# Fitting a nanobody to the loops of a Bacillus thioredoxin

How does a binder get a grip on a surface made largely of loops? This site on Bacillus thioredoxin mixes oily side chains, charged groups and exposed backbone. Covering the oily parts is favorable, but any polar group stripped of water along the way needs a new partner.

The target sequence is: MIEVSSKEHFHDNIEEGVVLVDVYAPWCNPCKMIAPTLNELEESFQNVKFLKVNADDLPEVAGDLGVMSLPTVLTFVEGEPVDRMVGFLPPETYREQLNKVVNKRTK

Our starting nanobody is: QVQLQESGGGLVQAGGSLRLSCAASGSIGSIIAMGWYRQAPGKQRELVAAISSDGDTDYANSVKGRFTISRDNAANTVYLQMNSLKPEDTAVYYCNVYLQENPFYIALYWGQGTQVTVSS

The two are predicted to dock like this:
């Protein structure tokens, strides 16, 4: 996963293709609980870019995205937000939603 | 719904002190952390100080030894005592709160901010 370093770095990395964004904080236990699932998805979806945004370091990015809860997983297609998953969800839910996003892009 | 109200900002001369307060109200669940962030003109918002429900504190290096965060759990209020203020401390100061409303996510709430201006 790519750790986002600035607001500019974030915007540069969401403009093309399918991008999954994990908005998290280091102290957030539900955020830690989804990390293995996201790592497995990264291995399975090599056509998807995976970004991490630390809401403590980049509160402006989290705020611009309207993130009010952690973790929040967002998906972008060609720079447009297309999906938002809030909180710790069953692992299969993340896979199913990412599959839907990838399939919509190919249509 | 949770609402945060900052107070205590203002204009102060360099070397002076201010005490910021932030009171959380509304449907308050378990507060796991409260903190202060600041944003100077043209800069990104940065952490100033945070305090966990267990009393653990974290400070930005630029404020260590000058600023002290504390909390009043009964009042759901966090304080920032700012001593030996410098012009570079000039910023809008934001309070935040992290609430665990259930085991599946942490809710994040922000205040509207209070201006601190330190004149030389």
């Amino acid at each position: 996963m790519i750790e986002v370093s600035s607001k500019e770095h974030f915007h540069d990395n969401i403009e093309e293709g399918v991008v999954l964004v994990d908005v998290y904080a280091p102290w957030c236990n539900p955020c830690k609980m989804i990390a293995p699932t996201l790592n497995e998805l990264e291995e399975s979806f090599q056509n998807v870019k995976f970004l991490k945004v630390n809401a403590d370091d980049l509160p402006e990015v989290a705020g611009d995205l309207g993130v009010m809860s952690l973790p929040t997983v967002l998906t972008f297609v060609e720079g447009e937000p297309v999906d938002r998953m809030v909180g710790f969800l069953p692992p299969e839910t993340y896979r199913e939603q990412l599959n839907k996003v990838v399939n919509k892009r190919t249509k | 719904q949770v609402q945060l109200q900052e107070s205590g900002g203002g204009l102060v001369q360099a070397g002076g002190s201010l005490r910021l307060s932030c009171a959380a109200s509304g449907s308050i669940g378990s507060i796991i952390a409260m903190g202060w962030y600041r944003q100077a003109p043209g800069k990104q918002r940065e952490l100033v100080a945070a305090i966990s429900s267990d009393g653990d504190t974290d400070y930005a290096n630029s404020v260590k030894g000058r600023f002290t965060i504390s909390r009043d759990n009964a009042a759901n209020t966090v304080y920032l005592q700012m001593n030996s203020l410098k012009p570079e401390d000039t910023a809008v100061y934001y309070c935040n709160v992290y609430l665990q409303e259930n085991p599946f996510y942490i809710a994040l709430y922000w205040g509207q901010g209070t201006q601190v201006t330190v004149s030389s």

Residues are numbered sequentially along each chain, not by an antibody scheme. Every structure and outcome here is computed, and none has been checked by experiment. Each round modifies the parent, meaning the best design so far. At the outset, the nanobody has no reliably predicted position on the target.

## Round 1

We put tyrosine in place of Phe104, in the binder's CDR3 loop, and the modelled interface is essentially unchanged. Neither version settles into a trustworthy pose, so we cannot say what the added hydroxyl touches. The starting design remains the parent.

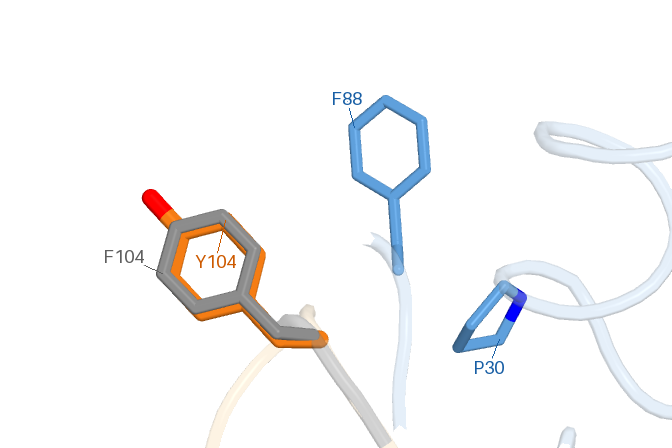
Tyrosine in place of Phe104 near target Pro30 and Phe88, with the old side chain gray, the new one orange and target residues blue. Each close-up shows one of several predicted models, with close polar atoms joined by dashes; a bond that most other predictions lack is treated as absent in the text.

## Round 2

With asparagine in place of Ala107, also in CDR3, the modelled interface improves. A credible pose emerges, in which the new amide hydrogen bonds to the target's Ser69. Alanine's methyl group cannot do that, so this polar pairing may help fix the loop's position. Asn107 is carried forward.

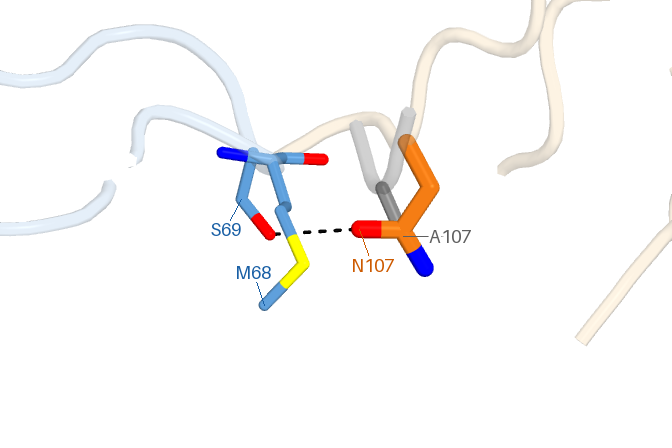
Asparagine in place of Ala107, with target Met68 and Ser69.

## Round 3

Next come phenylalanine in place of Tyr98 and tyrosine in place of Leu108, both in CDR3. The modelled interface deteriorates. Phe98 still rests against the target's Trp27 but lacks the hydroxyl that bonded to its Asp56. Where leucine only grazed the target, Tyr108 lies against Val67, Met68 and Leu70 and hydrogen bonds to the Val67 backbone. Meanwhile, binder Tyr105 leaves target Ser69. Either substitution could be responsible, and we keep neither.

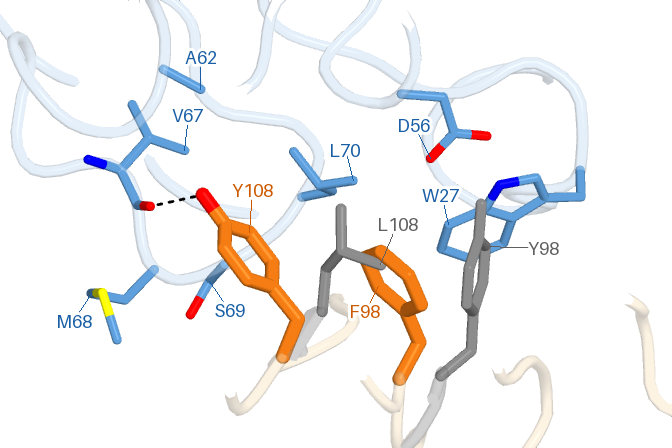
Phenylalanine in place of Tyr98 and tyrosine in place of Leu108, with target residues including Trp27, Asp56, Val67, Met68 and Leu70.

## Round 4

Tyrosine in place of Ala33, in CDR1, together with valine in place of Ile106, in CDR3, improves the modelled interface. Like alanine, Tyr33 touches the target's Trp27, but it offers a broader surface. Val106 trades isoleucine's contacts with target Cys28 and Pro30 for Trp27, while still touching Leu70 and bonding to its backbone. Binder Tyr98 gains target Leu70 and loses its bond to Asp56. A better fit around the tryptophan is plausible, though we cannot divide the credit. Both substitutions enter the parent.

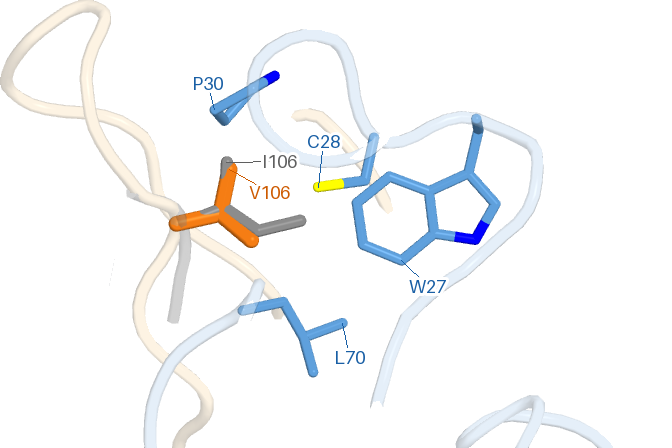
Valine in place of Ile106, with target Trp27, Cys28, Pro30 and Leu70.

## Round 5

We return to tyrosine in place of Phe104, and the modelled interface holds steady. Either ring leans on the target's Phe88, with a hydrogen bond between the two backbones. The hydroxyl adds no evident contact, and the parent stands.

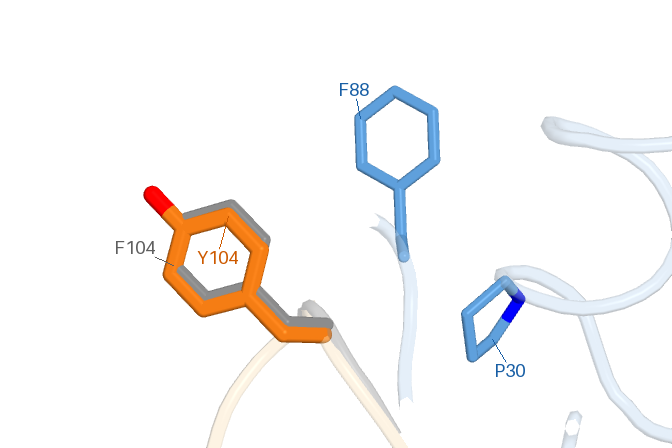
Tyrosine in place of Phe104, with target Pro30 and Phe88.

## Round 6

With alanine in place of Leu108, the modelled interface deteriorates. The backbone bond to target Met68 survives, but the binder's framework Tyr37 loses its bond to the backbone of target Asp56. Perhaps leucine's bulk helps seat the binder. We keep leucine.

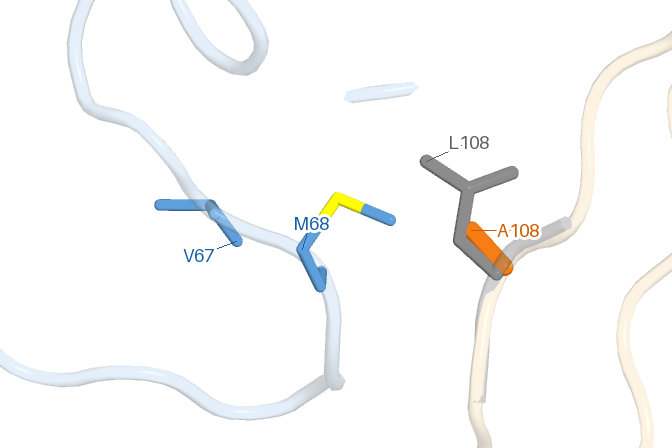
Alanine in place of Leu108, with target Val67 and Met68.

## Round 7

Tyrosine in place of Leu108, now on its own, makes the modelled interface deteriorate. The ring reaches target Val67, Met68 and Leu70 and bonds to the Val67 backbone, but the backbone bond to Met68 disappears. Binder Ile32 and Tyr37 also lose contacts, while Gln44 and Tyr98 gain hydrogen bonds. The ring may be too large to fit without shifting the binder, and Leu108 stays.

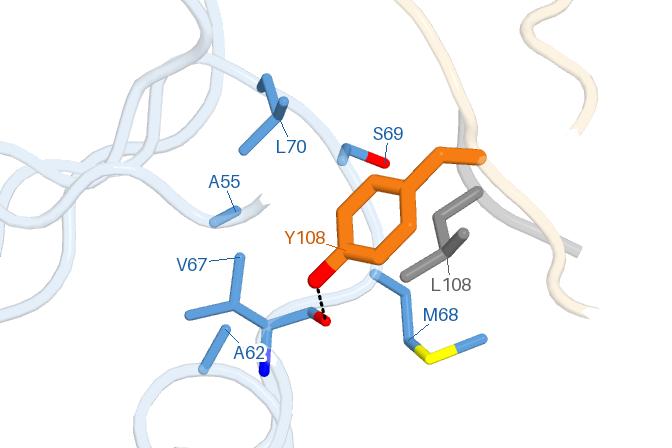
Tyrosine in place of Leu108, with target residues including Val67, Met68 and Leu70.

## Round 8

Now we try tryptophan in place of both Phe104 and Tyr105, and the modelled interface is much the same. Trp104 preserves the contacts with target Phe88, and Trp105 meets target Ser69, which tyrosine only brushed. Binder Tyr98 regains its bond to target Asp56, but it and Val106 slip off Leu70. Gains and losses may cancel, and the pair is set aside.

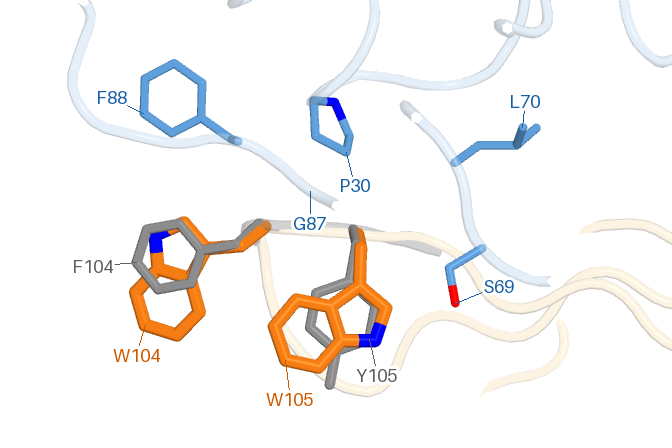
Tryptophan in place of Phe104 and Tyr105, with target Pro30, Ser69, Leu70, Gly87 and Phe88.

## Round 9

With tyrosine in place of Ile32, in CDR1, and phenylalanine in place of Tyr98, the modelled interface deteriorates sharply. Both original residues lay against the target's Trp27, and now no dependable pose remains. Disturbing two neighbors of that ring may be too much, but there are no reliable new contacts to interpret. The parent is retained.

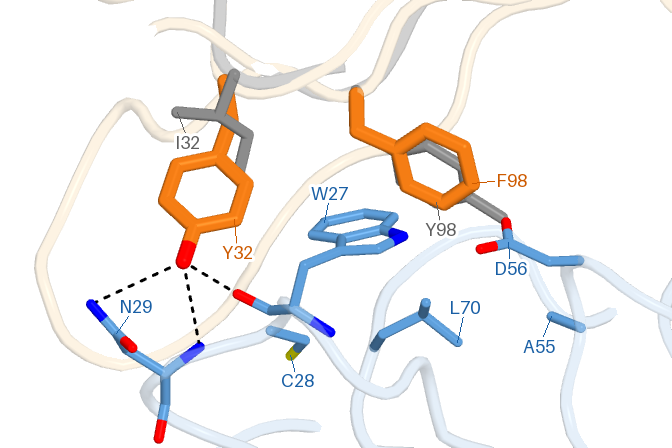
Tyrosine in place of Ile32 and phenylalanine in place of Tyr98, with target residues including Trp27, Asp56 and Leu70.

## Round 10

Valine in place of Leu108 leaves the modelled interface about level, so it is not adopted. It keeps the backbone bond to target Met68 and touches Leu70. Binder Asn96 and Tyr98 gain bonds to target Asp56, while Ile32 and Tyr37 lose the same contacts as in round 7. Those losses alone therefore cannot explain that setback. A medium, branched side chain seems to suit position 108.

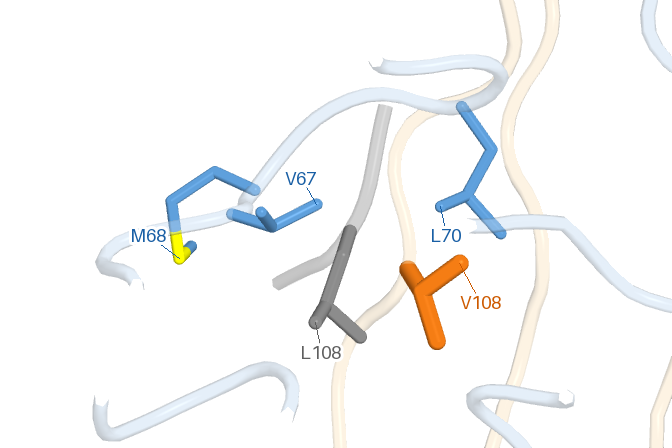
Valine in place of Leu108, with target Val67, Met68 and Leu70.

## Round 11

We combine lysine in place of Asp58, in CDR2, with tyrosine in place of Phe104, and the modelled interface improves. The aspartate had no lasting contact, whereas lysine forms a salt bridge with the target's Asp57. Binder Tyr33 also gains a hydrogen bond to target Asp56. Tyr104 keeps the Phe88 contacts and was neutral alone in round 5, so the likely cause is the charge reversal beside these acidic residues. Both substitutions go forward.

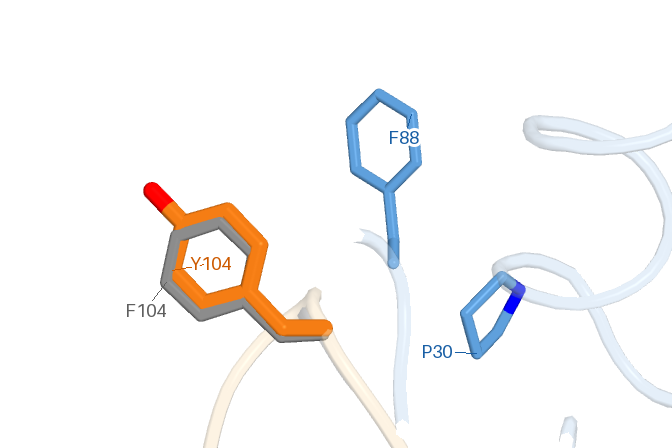
Tyrosine in place of Phe104, with target Pro30 and Phe88.

## Round 12

Leucine in place of Ile32 and lysine in place of Tyr33 make little difference to the modelled interface. Both positions still touch target Trp27, and a salt bridge to Asp56 replaces tyrosine's hydrogen bond and packing there. Binder Tyr98 bonds to Asp56 too, while Val106 shifts from target Leu70 to Pro30. The new charge brings no net gain in this combination, so the parent stays.

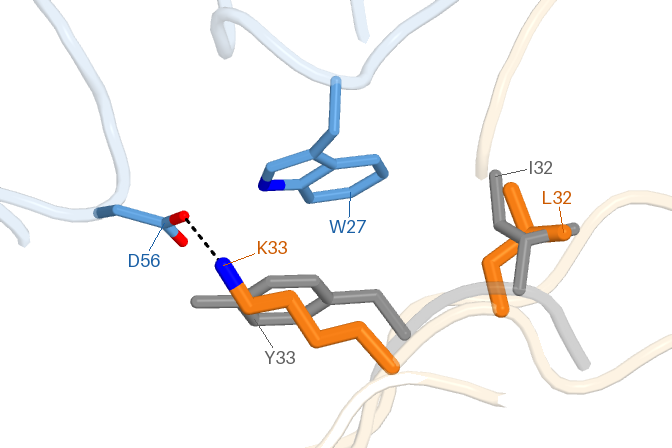
Leucine in place of Ile32 and lysine in place of Tyr33, with target Trp27 and Asp56.

## Round 13

With methionine in place of Tyr105, the modelled interface neither improves nor deteriorates. The flexible chain settles against target Val86 and Gly87, where tyrosine made only glancing contact with the surface. This position seems to contribute little, and we keep tyrosine.

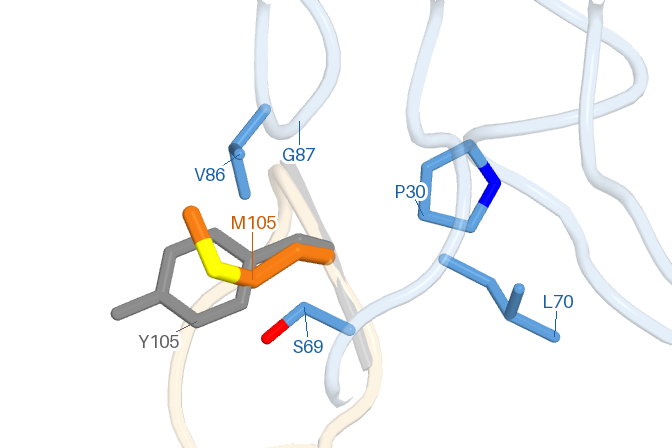
Methionine in place of Tyr105, with target Pro30, Ser69, Leu70, Val86 and Gly87.

## Round 14

Leucine in place of Tyr104 also leaves the modelled interface about where it was. It preserves the packing and the backbone bond with target Phe88, so an aromatic ring appears unnecessary. The parent is unchanged.

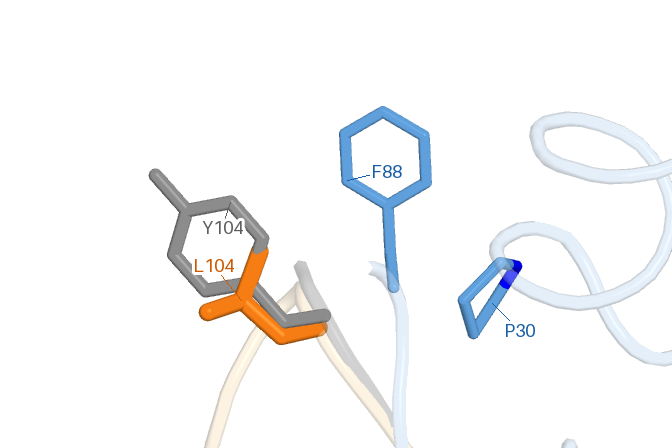
Leucine in place of Tyr104, with target Pro30 and Phe88.

## Round 15

Here we have tyrosine in place of Ile32 and phenylalanine in place of Tyr105, and the modelled interface deteriorates severely. Tyr32 still touches target Trp27, and Phe105 meets Ser69. However, binder Tyr33 loses its bond to target Asp56, and framework Gln44 parts from target Glu60. Tyr32 is the suspect, since it also features in round 9, but it is never tested alone. Both substitutions are dropped.

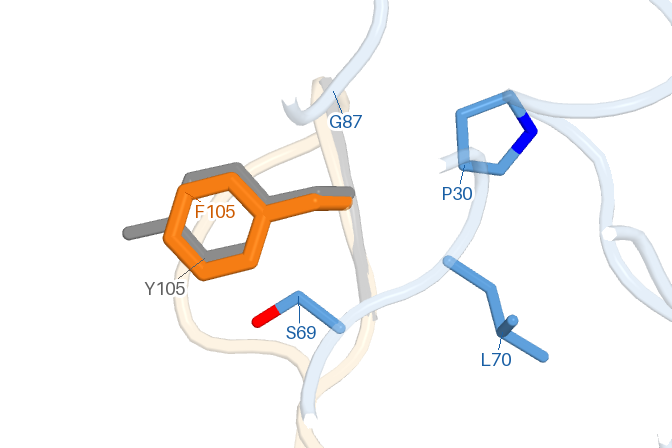
Phenylalanine in place of Tyr105, with target Pro30, Ser69, Leu70 and Gly87.

## Round 16

When we put valine in place of Tyr104, the modelled interface deteriorates. The packing and backbone bond with target Phe88 persist, so the contacts do not explain it. Valine may be too short to cover that ring as leucine and the aromatics do. Tyr104 remains.

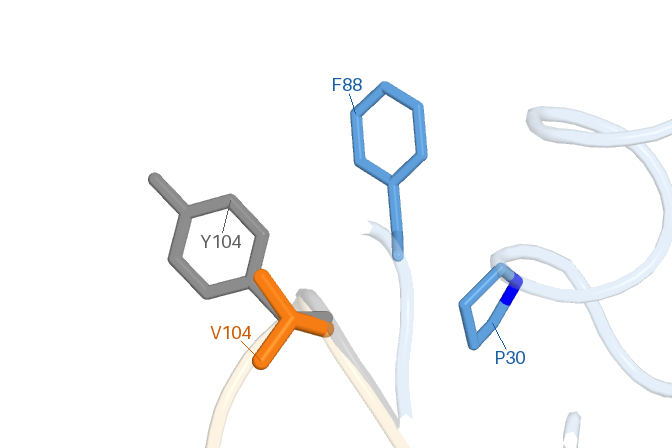
Valine in place of Tyr104, with target Pro30 and Phe88.

## Round 17

With arginine in place of Tyr33, the modelled interface improves greatly. Arginine keeps the contact with target Trp27 and turns the hydrogen bond to Asp56 into a salt bridge. Binder Gln44 also reaches target Lys7. Lysine made a similar bridge in round 12 without benefit, so charge may not be the whole story. Arginine's flat guanidinium group may suit a neighboring ring and carboxylate better, although Leu32 clouds that comparison. Arg33 joins the parent.

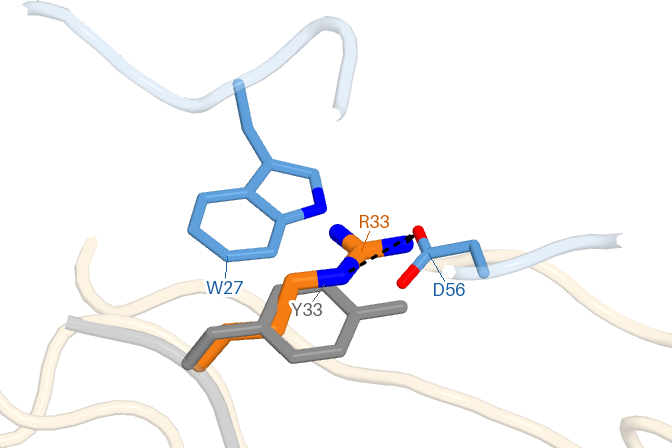
Arginine in place of Tyr33, with target Trp27 and Asp56.

## Round 18

Alanine in place of Arg33, with threonine in place of Ser52 in CDR2, makes the modelled interface deteriorate steeply. Alanine still touches target Trp27, and threonine meets that ring more fully than serine did, but the salt bridge to Asp56 is gone. Losing arginine is the probable cause, though threonine's share is unknown. We keep the parent.

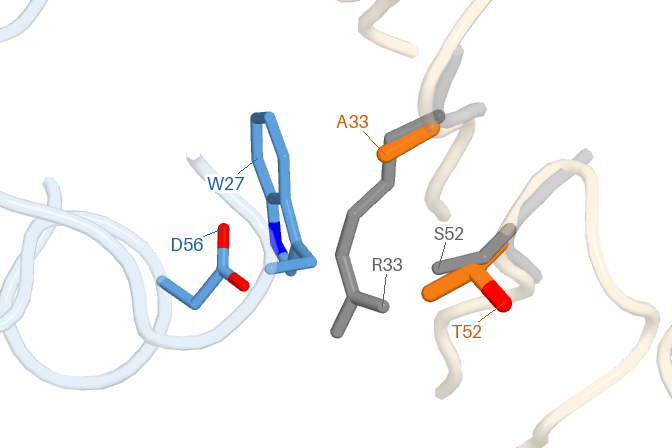
Alanine in place of Arg33 and threonine in place of Ser52, with target Trp27 and Asp56.

## What this target asks of a binder

The best design comes from round 17: QVQLQESGGGLVQAGGSLRLSCAASGSIGSIIRMGWYRQAPGKQRELVAAISSDGDTKYANSVKGRFTISRDNAANTVYLQMNSLKPEDTAVYYCNVYLQENPYYVNLYWGQGTQVTVSS

It differs from the start by Arg33, Lys58, Tyr104, Val106 and Asn107, and its modelled interface is far better and confidently placed.

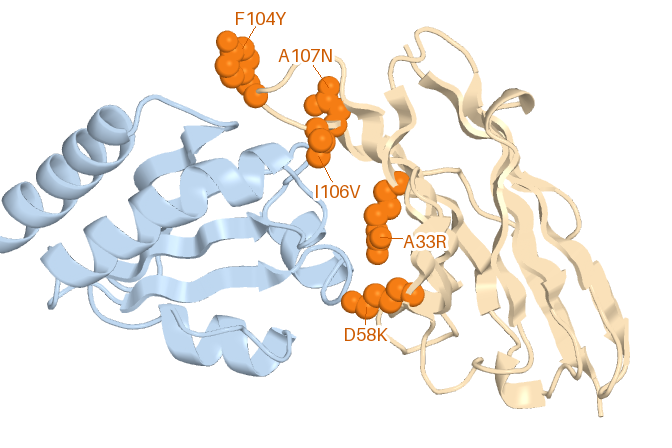
The final complex, with the target pale blue, the binder pale orange and side chains that differ from the start as orange spheres.

The predictions favor surrounding the target's Trp27 with binder Ile32, Arg33, Tyr98 and Val106, and answering its Asp56 and Asp57 with arginine at 33 and lysine at 58. In CDR3, they favor backbone hydrogen bonds from positions 104, 106 and 108 to target Phe88, Leu70 and Met68, respectively, plus asparagine at 107 for target Ser69. Position 104 does best with leucine or an aromatic, 108 with leucine or valine, and 105 seems tolerant. The binder's framework contributes too, with Tyr37 and Trp110 against target Pro59 and Gln44 against Lys7 and Glu60.

The predictions argue against valine at 104 and against alanine or tyrosine at 108. They also caution against tyrosine at 32, phenylalanine at 98 and a return to alanine at 33, although those appear only in paired substitutions.